Scientist: An exposed tryptophan on a strand of the target marks this site. The target is a META domain protein from Corynebacterium: MKARVLAIAAVGVLAACSAPPPTITEATWQVTNIWTDPGAPAAVPVGGALAFGEASLAGTTGCSPIQGAVTFTRDGATVAAKDAQSVTIDRIEVEAAPADCRAAWTHEQLSALLVPGATFDLYQPHDTELTLTLRGDEIDRPAIGLSSLG

The starting design is a 92-residue minibinder: GLSTKEEIKVLKKILKILKEMVASPKKNFAKPLKELREIWKYLKSKGEEEDAEGVKQLMTNAVHAEFHTDYPLNQMIKVAKKEIKKAEKELQ

A model of the two together, with the target as the first chain:
């Protein structure tokens, strides 16, 4: 194939590099999409929000608070969030959902994805749009879509 | 490895998938993603490691295109057409 498919895919990478991303830590991110089922389109969940510090994660699953520690990385080095290609969950605490929570599905997905050692590739095409894509060798990479209101 | 004819068939399948994604008004990419996954499996089975990685990246691009309104799908189509023309010239 002479890397012909790789050349096609590279257009998406170059487009991502054309605009400077805003600082991830300056916004509260509402969960707008979750893709974890390879046989279905991305779900539009009820609930869920994330807020990043330079080494911390806070938020809600829609059912329970999220508290955690993160590391932002670029080319294997710890960097500021504004310079990062990826974020790793170092530590996370999420309590079990209440029995009657309307956001139980969102809670289950975020609890399964946001685990110690998980690394997400960052894609921020706009000030108000962010995607976390789970790093891994598997072809079907789970992803969390996020938006900011300001 | 793939023959040049097999390469052209794969590239044309990818082009068709990209066009289907552009034409999807509700951004339902479950079928495009399934089709890309089958191409990935095929390329892996033929030892085409670089282009299998390319398909993995196309699947990530498709998810980004599903999540976002202005993802550059049309630019990928233009490059796919160029790569098909290159492969057709190598054939005859």

How do they meet?

Colleague: Four binder helices cover the face around the target's Trp35 and cradle its greasy N-terminal helix. All structures and effects on binding here are a computer model's estimates, not measurements.

Scientist: Say whether His68Ser + Lys81Glu in the binder raises predicted binding.

Colleague: It does, and this becomes the parent sequence. Loop residue His68 lies against the target's Tyr123 and Pro125 and hydrogen-bonds to Glu129 and Thr131; serine keeps only the Glu129 bond. Position 81, on helix 4, has no lasting contact either way. The contacts don't explain the gain, and neither substitution can claim it alone.

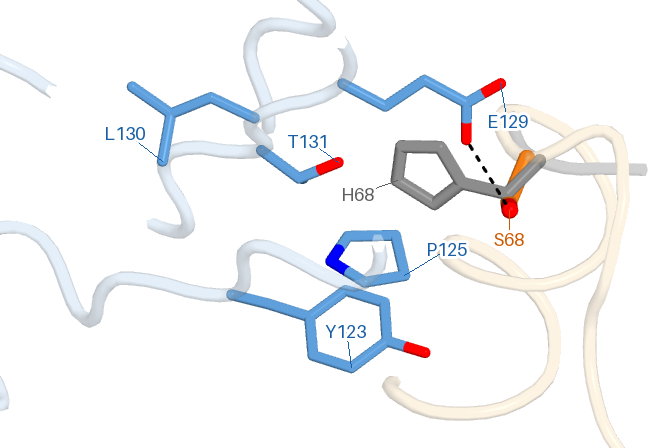
His68Ser near the target's Tyr123, Pro125, Glu129 and Thr131, with the old side chain gray, the new one orange and target residues blue. Throughout, dashed lines are the polar contacts of just the one model drawn; the text goes by what most predictions agree on, which may be fewer bonds.

Scientist: Which direction does predicted binding move with Pro32Lys + Asp51Ala?

Colleague: Nowhere; it stays about flat, so the parent stands. Asp51, on helix 3, hydrogen-bonds to the target's backbone from Ala3 to Leu6, as aspartate often does at the start of a helix. Alanine merely touches Met1. Position 32 makes no steady contact, but a new salt bridge from the binder's Glu50 to the target's Lys2 may compensate.

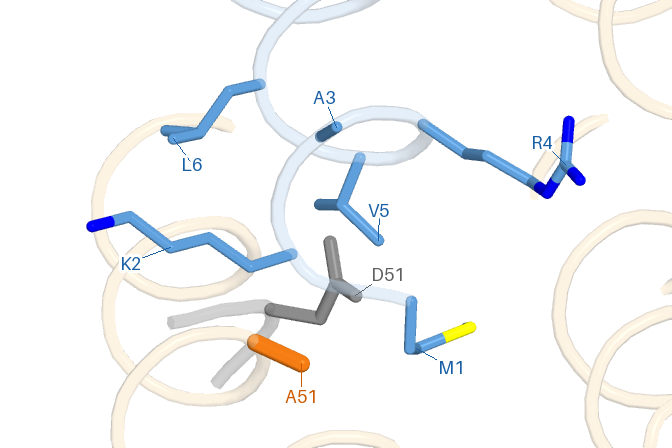
Asp51Ala beside the target's Met1 through Leu6.

Scientist: Summarise the expected binding consequence of Val22Lys + Ala30Met.

Colleague: Greatly reduced binding, and we keep the parent. Val22, on helix 1, is off the interface, while Ala30, on helix 2, rests against the target's Pro41. Methionine may be too long there, but the variant has no reliable placement to inspect.

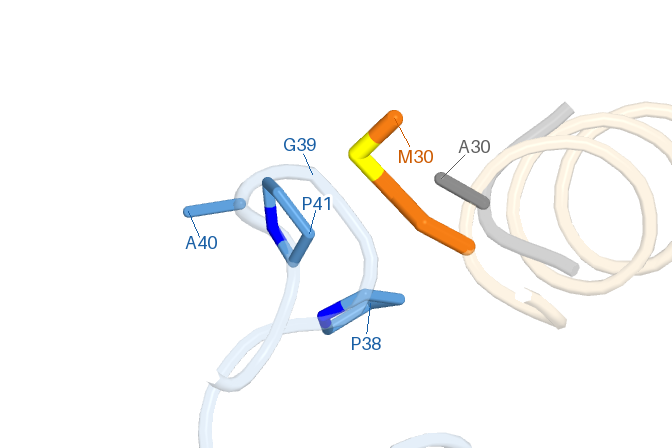
Ala30Met by the target's loop from Pro38 to Pro41.

Scientist: Does Tyr71Leu raise predicted binding?

Colleague: It doesn't; it lowers it, so the parent stays. The binder's Tyr71 leans on the target's Tyr123, whereas leucine finds no steady partner. With the loop as it stands, the shorter side chain may fall short.

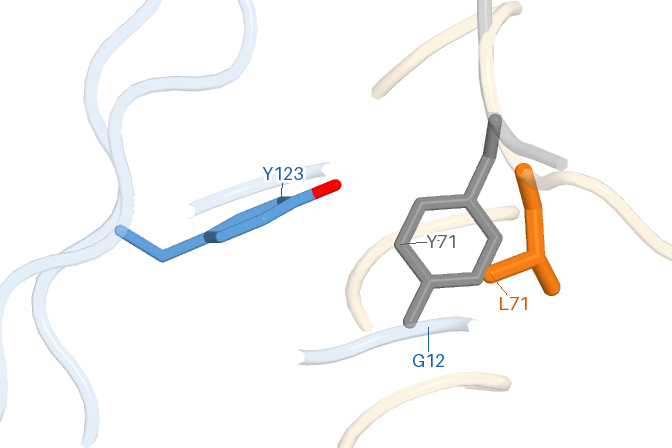
Tyr71Leu with the target's Gly12 and Tyr123.

Scientist: Which way does modelled binding go with Val22Lys + Pro32Lys?

Colleague: Upward, giving a new parent. Neither position holds the target before or after, but the binder's Phe29 now settles against the target's Trp35, Pro41 and Ala42. Removing a proline may let helix 2 seat differently, though the pair share the credit. Val22Lys being tolerated also points to Ala30Met in the earlier setback.

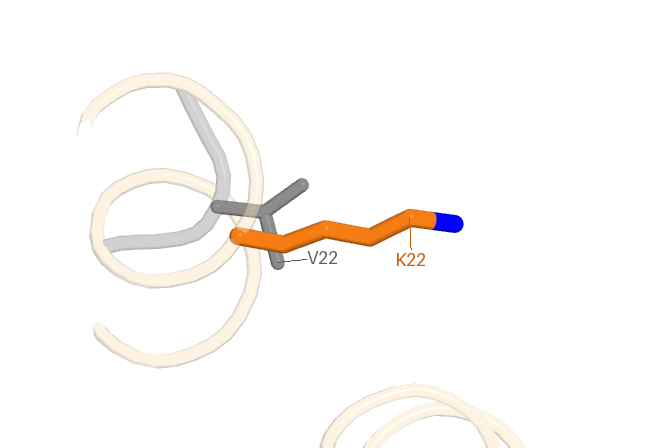
Val22Lys, with no target residue close enough to draw.

Scientist: Summarise the predicted effect of Asp70Glu + Tyr71Leu.

Colleague: Reduced binding; the parent is unchanged. Asp70 grazes the target's His126, while the longer glutamate brushes Ala15 instead. Leu71 lies against Gly12, giving up tyrosine's contact with Tyr123. Both changes seem to draw this binder loop away from the target's Tyr123 region.

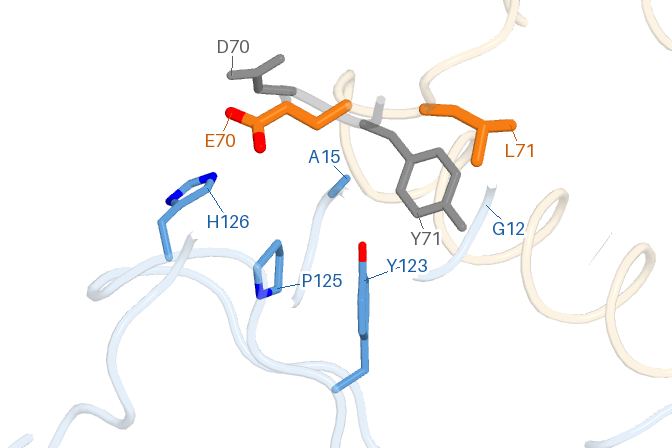
Asp70Glu + Tyr71Leu among the target's Gly12, Ala15, Tyr123 and His126.

Scientist: Say whether Leu33Ala raises computed binding.

Colleague: It does, and it joins the parent. On helix 2, alanine still touches the target's Trp35, as leucine does. The binder's Met59 now reaches that ring too, while its Arg37 and Trp40 gain contact with the target's Asp140 and Glu138. A smaller side chain plausibly lets the surrounding surfaces close in.

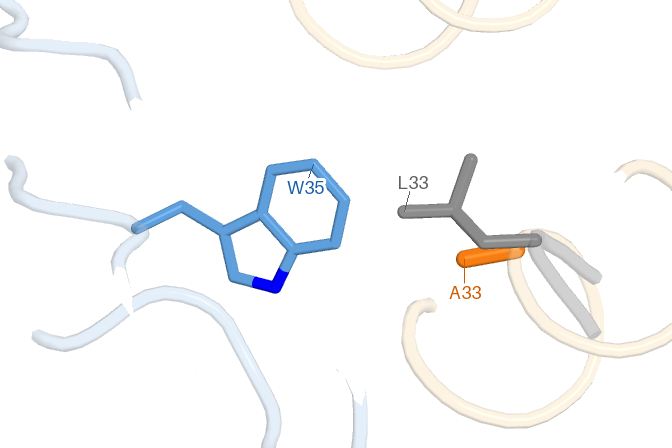
Leu33Ala against the target's Trp35.

Scientist: Which direction does predicted binding take with Ala33Arg + Asp51Ala?

Colleague: Downward, so both are dropped. Arg33 touches the target's Trp35 and hydrogen-bonds to the Ala40 backbone, but the binder's Phe29 loses Trp35. Ala51 again forfeits the backbone bonds at the target's N-terminus. Since Asp51Ala is neutral alongside Pro32Lys, crowding by arginine is a reasonable suspect, though either could contribute.

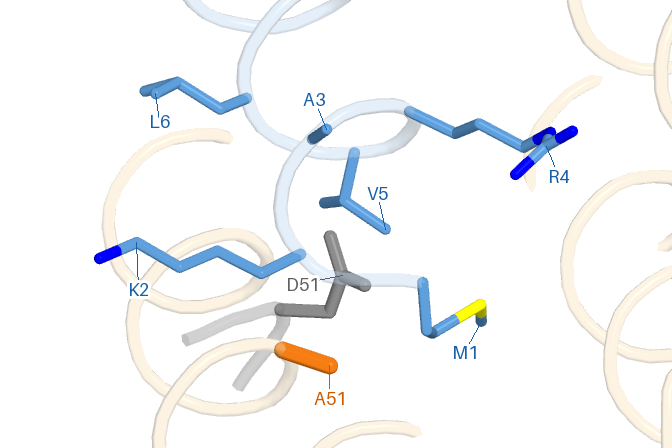
Asp51Ala at the target's N-terminus, Met1 through Leu6.

Scientist: What is the expected binding consequence of Glu83Lys?

Colleague: Reduced binding, and the parent keeps its glutamate. Glu83, on helix 4, forms a salt bridge with the target's Arg4. Lysine still lies alongside Arg4 but puts like charges together, which probably explains the loss.

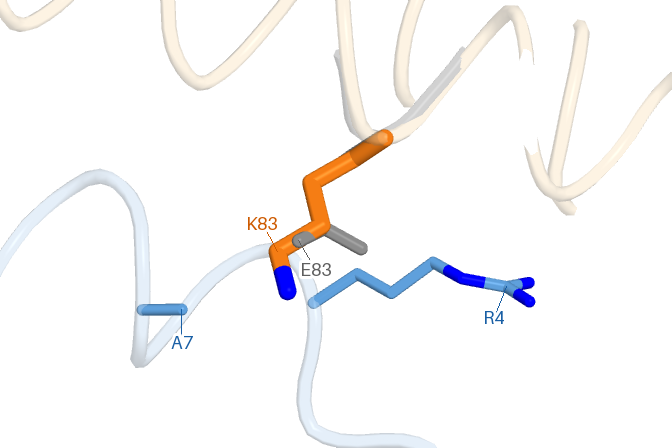
Glu83Lys next to the target's Arg4 and Ala7.

Scientist: Does Phe29Leu + Pro72Phe raise modelled binding?

Colleague: It doesn't; it lowers it, leaving the parent in place. Leu29 still meets the target's Trp35, without an aromatic face. Phe72 reaches Ala15, where proline has no steady contact, but neighbouring Tyr71 loses the target's Tyr123. The binder's Arg37 also lets go of Pro38 and Asp140. Either substitution could be responsible.

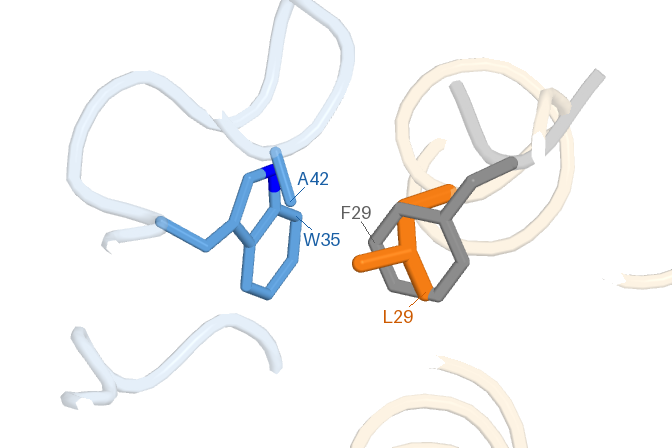
Phe29Leu near the target's Trp35 and Ala42.

Scientist: Which way does predicted binding move with Gly54Asn + Ala80Arg?

Colleague: Downward, and neither is kept. Gly54, on helix 3, skims the target's N-terminal helix; asparagine adds hydrogen bonds to the Val5 and Leu6 backbone. Arg80, on helix 4, touches Ile8 as alanine does. However, the binder's Glu7, Val10 and Leu11 lose contacts with the target's Met1, so the added bulk may shift that segment.

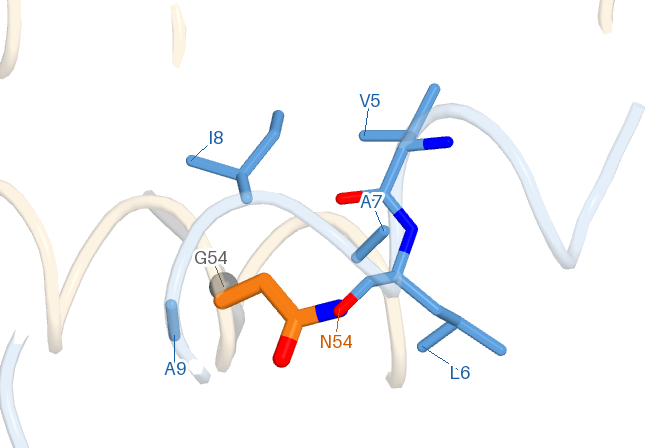
Gly54Asn along the target's Val5 through Ala9.

Scientist: Summarise what Lys86Glu does to computed binding.

Colleague: Essentially unaltered binding, so the parent stays. Lys86, on helix 4, hardly reaches the target's Arg4, while glutamate forms a salt bridge with it. Helix 1 loses contacts with the target's Met1, though, which may cancel the benefit.

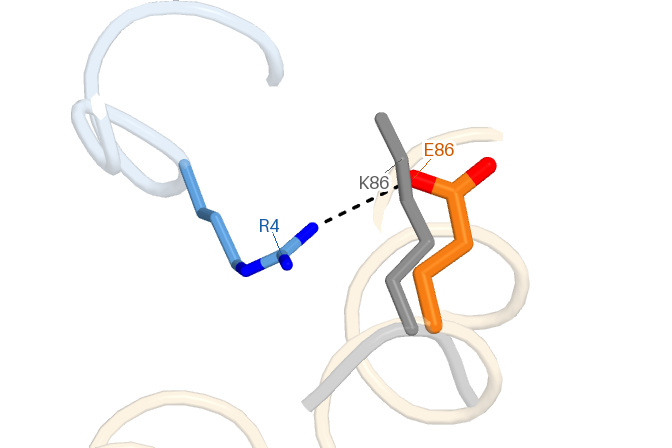
Lys86Glu facing the target's Arg4.

Scientist: Say whether Leu2Met + Phe67Tyr raises predicted binding.

Colleague: It doesn't; it lowers it sharply, and both are discarded. Position 2 touches the target's Met1 either way. Phe67, ending helix 3, nestles among the target's Asn33, Ala42, Thr131, Ala143, Ile144 and Gly145, but tyrosine meets only Trp35 and Gly145. Its hydroxyl likely doesn't fit that pocket, although this pair doesn't isolate it.

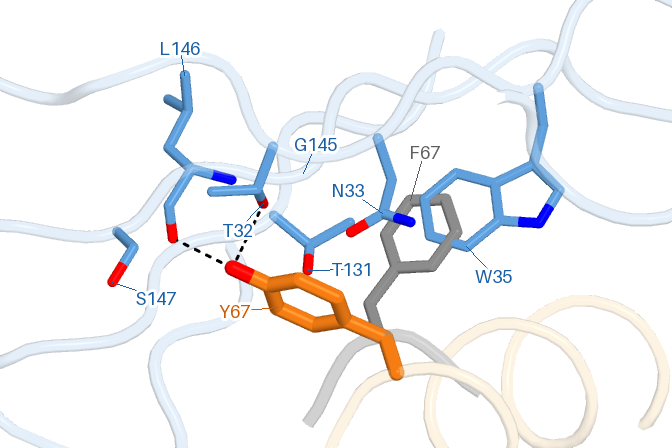
Phe67Tyr among the target's Asn33, Trp35, Thr131 and Gly145.

Scientist: Which direction does modelled binding move with Asp70Ser + Tyr71Leu?

Colleague: Upward, and this becomes the parent. Where Asp70 only grazes the target's His126, Ser70 hydrogen-bonds to His126 and Glu129, lies against Pro125, and bonds through its backbone to Tyr123 and Glu129. Leu71 now keeps tyrosine's contact with Tyr123. Leucine fares worse beside aspartate or glutamate, so I infer that a small, neutral residue lets the loop approach the acidic Glu129.

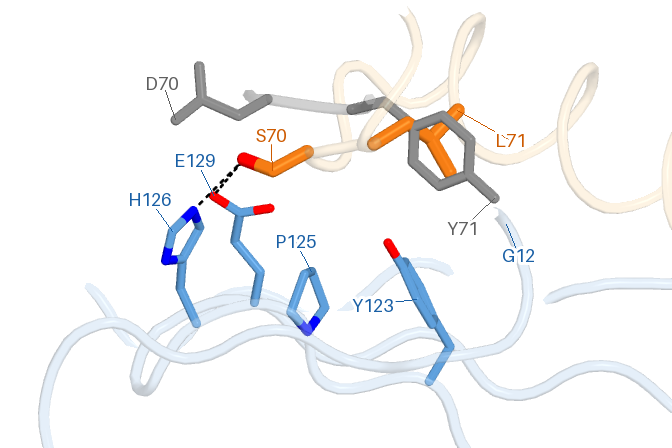
Asp70Ser + Tyr71Leu by the target's Tyr123, Pro125, His126 and Glu129.

Scientist: Summarise the predicted consequence of Ala30Met + Met76Gln.

Colleague: Greatly reduced binding; the parent holds. Ala30 sits just within reach of the target's Gly39, and Met76, on helix 4, covers Val11 and Gly12. Glutamine would bring a polar group to that greasy surface, but no trustworthy arrangement emerges, and Ala30Met is already suspect.

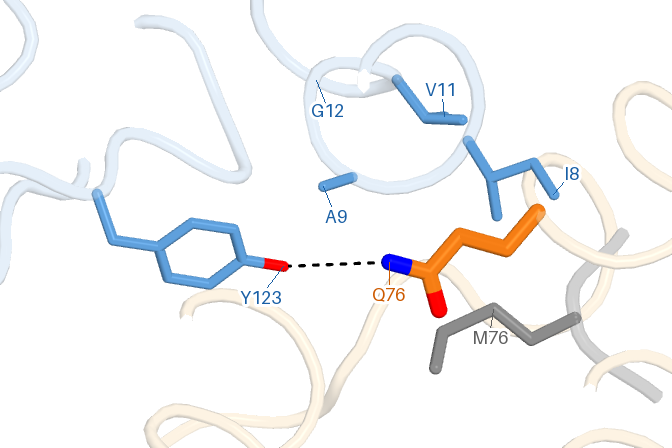
Met76Gln near the target's Ile8, Val11, Gly12 and Tyr123.

Scientist: Does Lys26Asn + Ala30Met raise expected binding?

Colleague: It doesn't; it lowers it steeply, so neither is adopted. Loop position 26 stays clear of the target. Met30 reaches the target's Trp35 rather than skimming Gly39, while the binder's Phe29 loses Pro41 and its Arg37 loses the backbone bond to Pro38. Every variant with Ala30Met falls heavily, suggesting that bulk here disturbs the fit against this target loop.

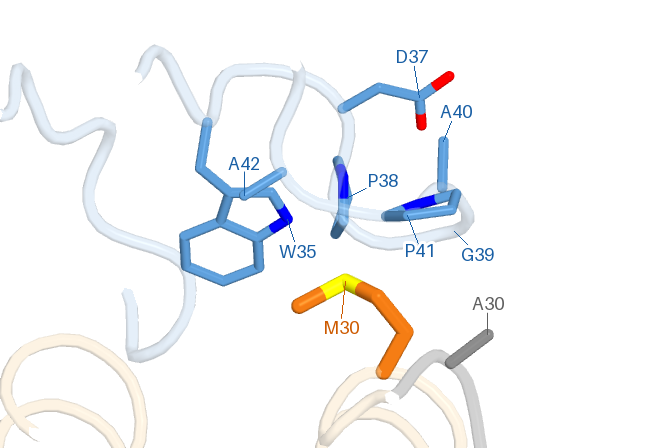
Ala30Met beside the target's Trp35 and its loop from Asp37 to Ala42.

Scientist: Which design comes out best overall?

Colleague: The one carrying Val22Lys + Pro32Lys + Leu33Ala + His68Ser + Asp70Ser + Tyr71Leu + Lys81Glu. It is predicted to bind far better than the start, with a confidently modelled interface: GLSTKEEIKVLKKILKILKEMKASPKKNFAKKAKELREIWKYLKSKGEEEDAEGVKQLMTNAVHAEFSTSLPLNQMIKVAEKEIKKAEKELQ

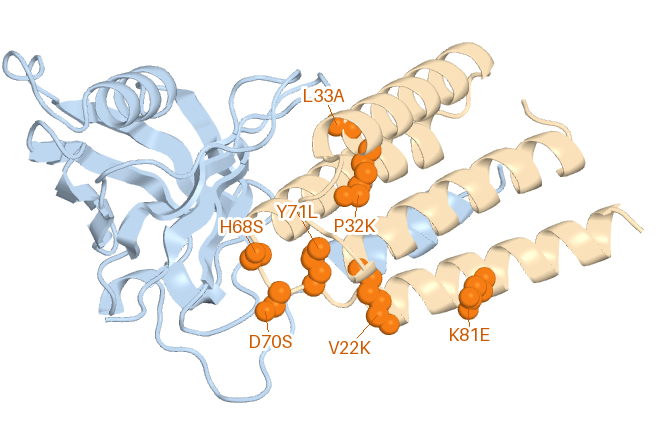
The final complex, target pale blue and binder pale orange, with side chains that differ from the start as orange spheres.

Scientist: So what does this target want from a binder?

Colleague: Around the target's Trp35, the predictions favor phenylalanine at binder position 67, filling the adjacent pocket, and probably at 29, with small side chains at 30 and 33. Nearby, the binder's Arg37 pairs with the target's Asp140. Facing the target's Tyr123, His126 and Glu129, they favor a small hydrogen-bonding residue at 70, with leucine at 71 only in that company.

The target's N-terminal helix rests on the binder's nonpolar Ile14, Leu58, Met76 and Val79, and its Arg4 calls for an acid at 83. Another acid at 86 brings no predicted gain, and the binder's Asp51, despite its backbone bonds, is not clearly essential.

The predictions argue against methionine at 30 and positive charge at 83. Less certainly, because these come paired with other substitutions, they disfavor tyrosine at 67, glutamine at 76 and extra bulk at 33, 54, 72 or 80.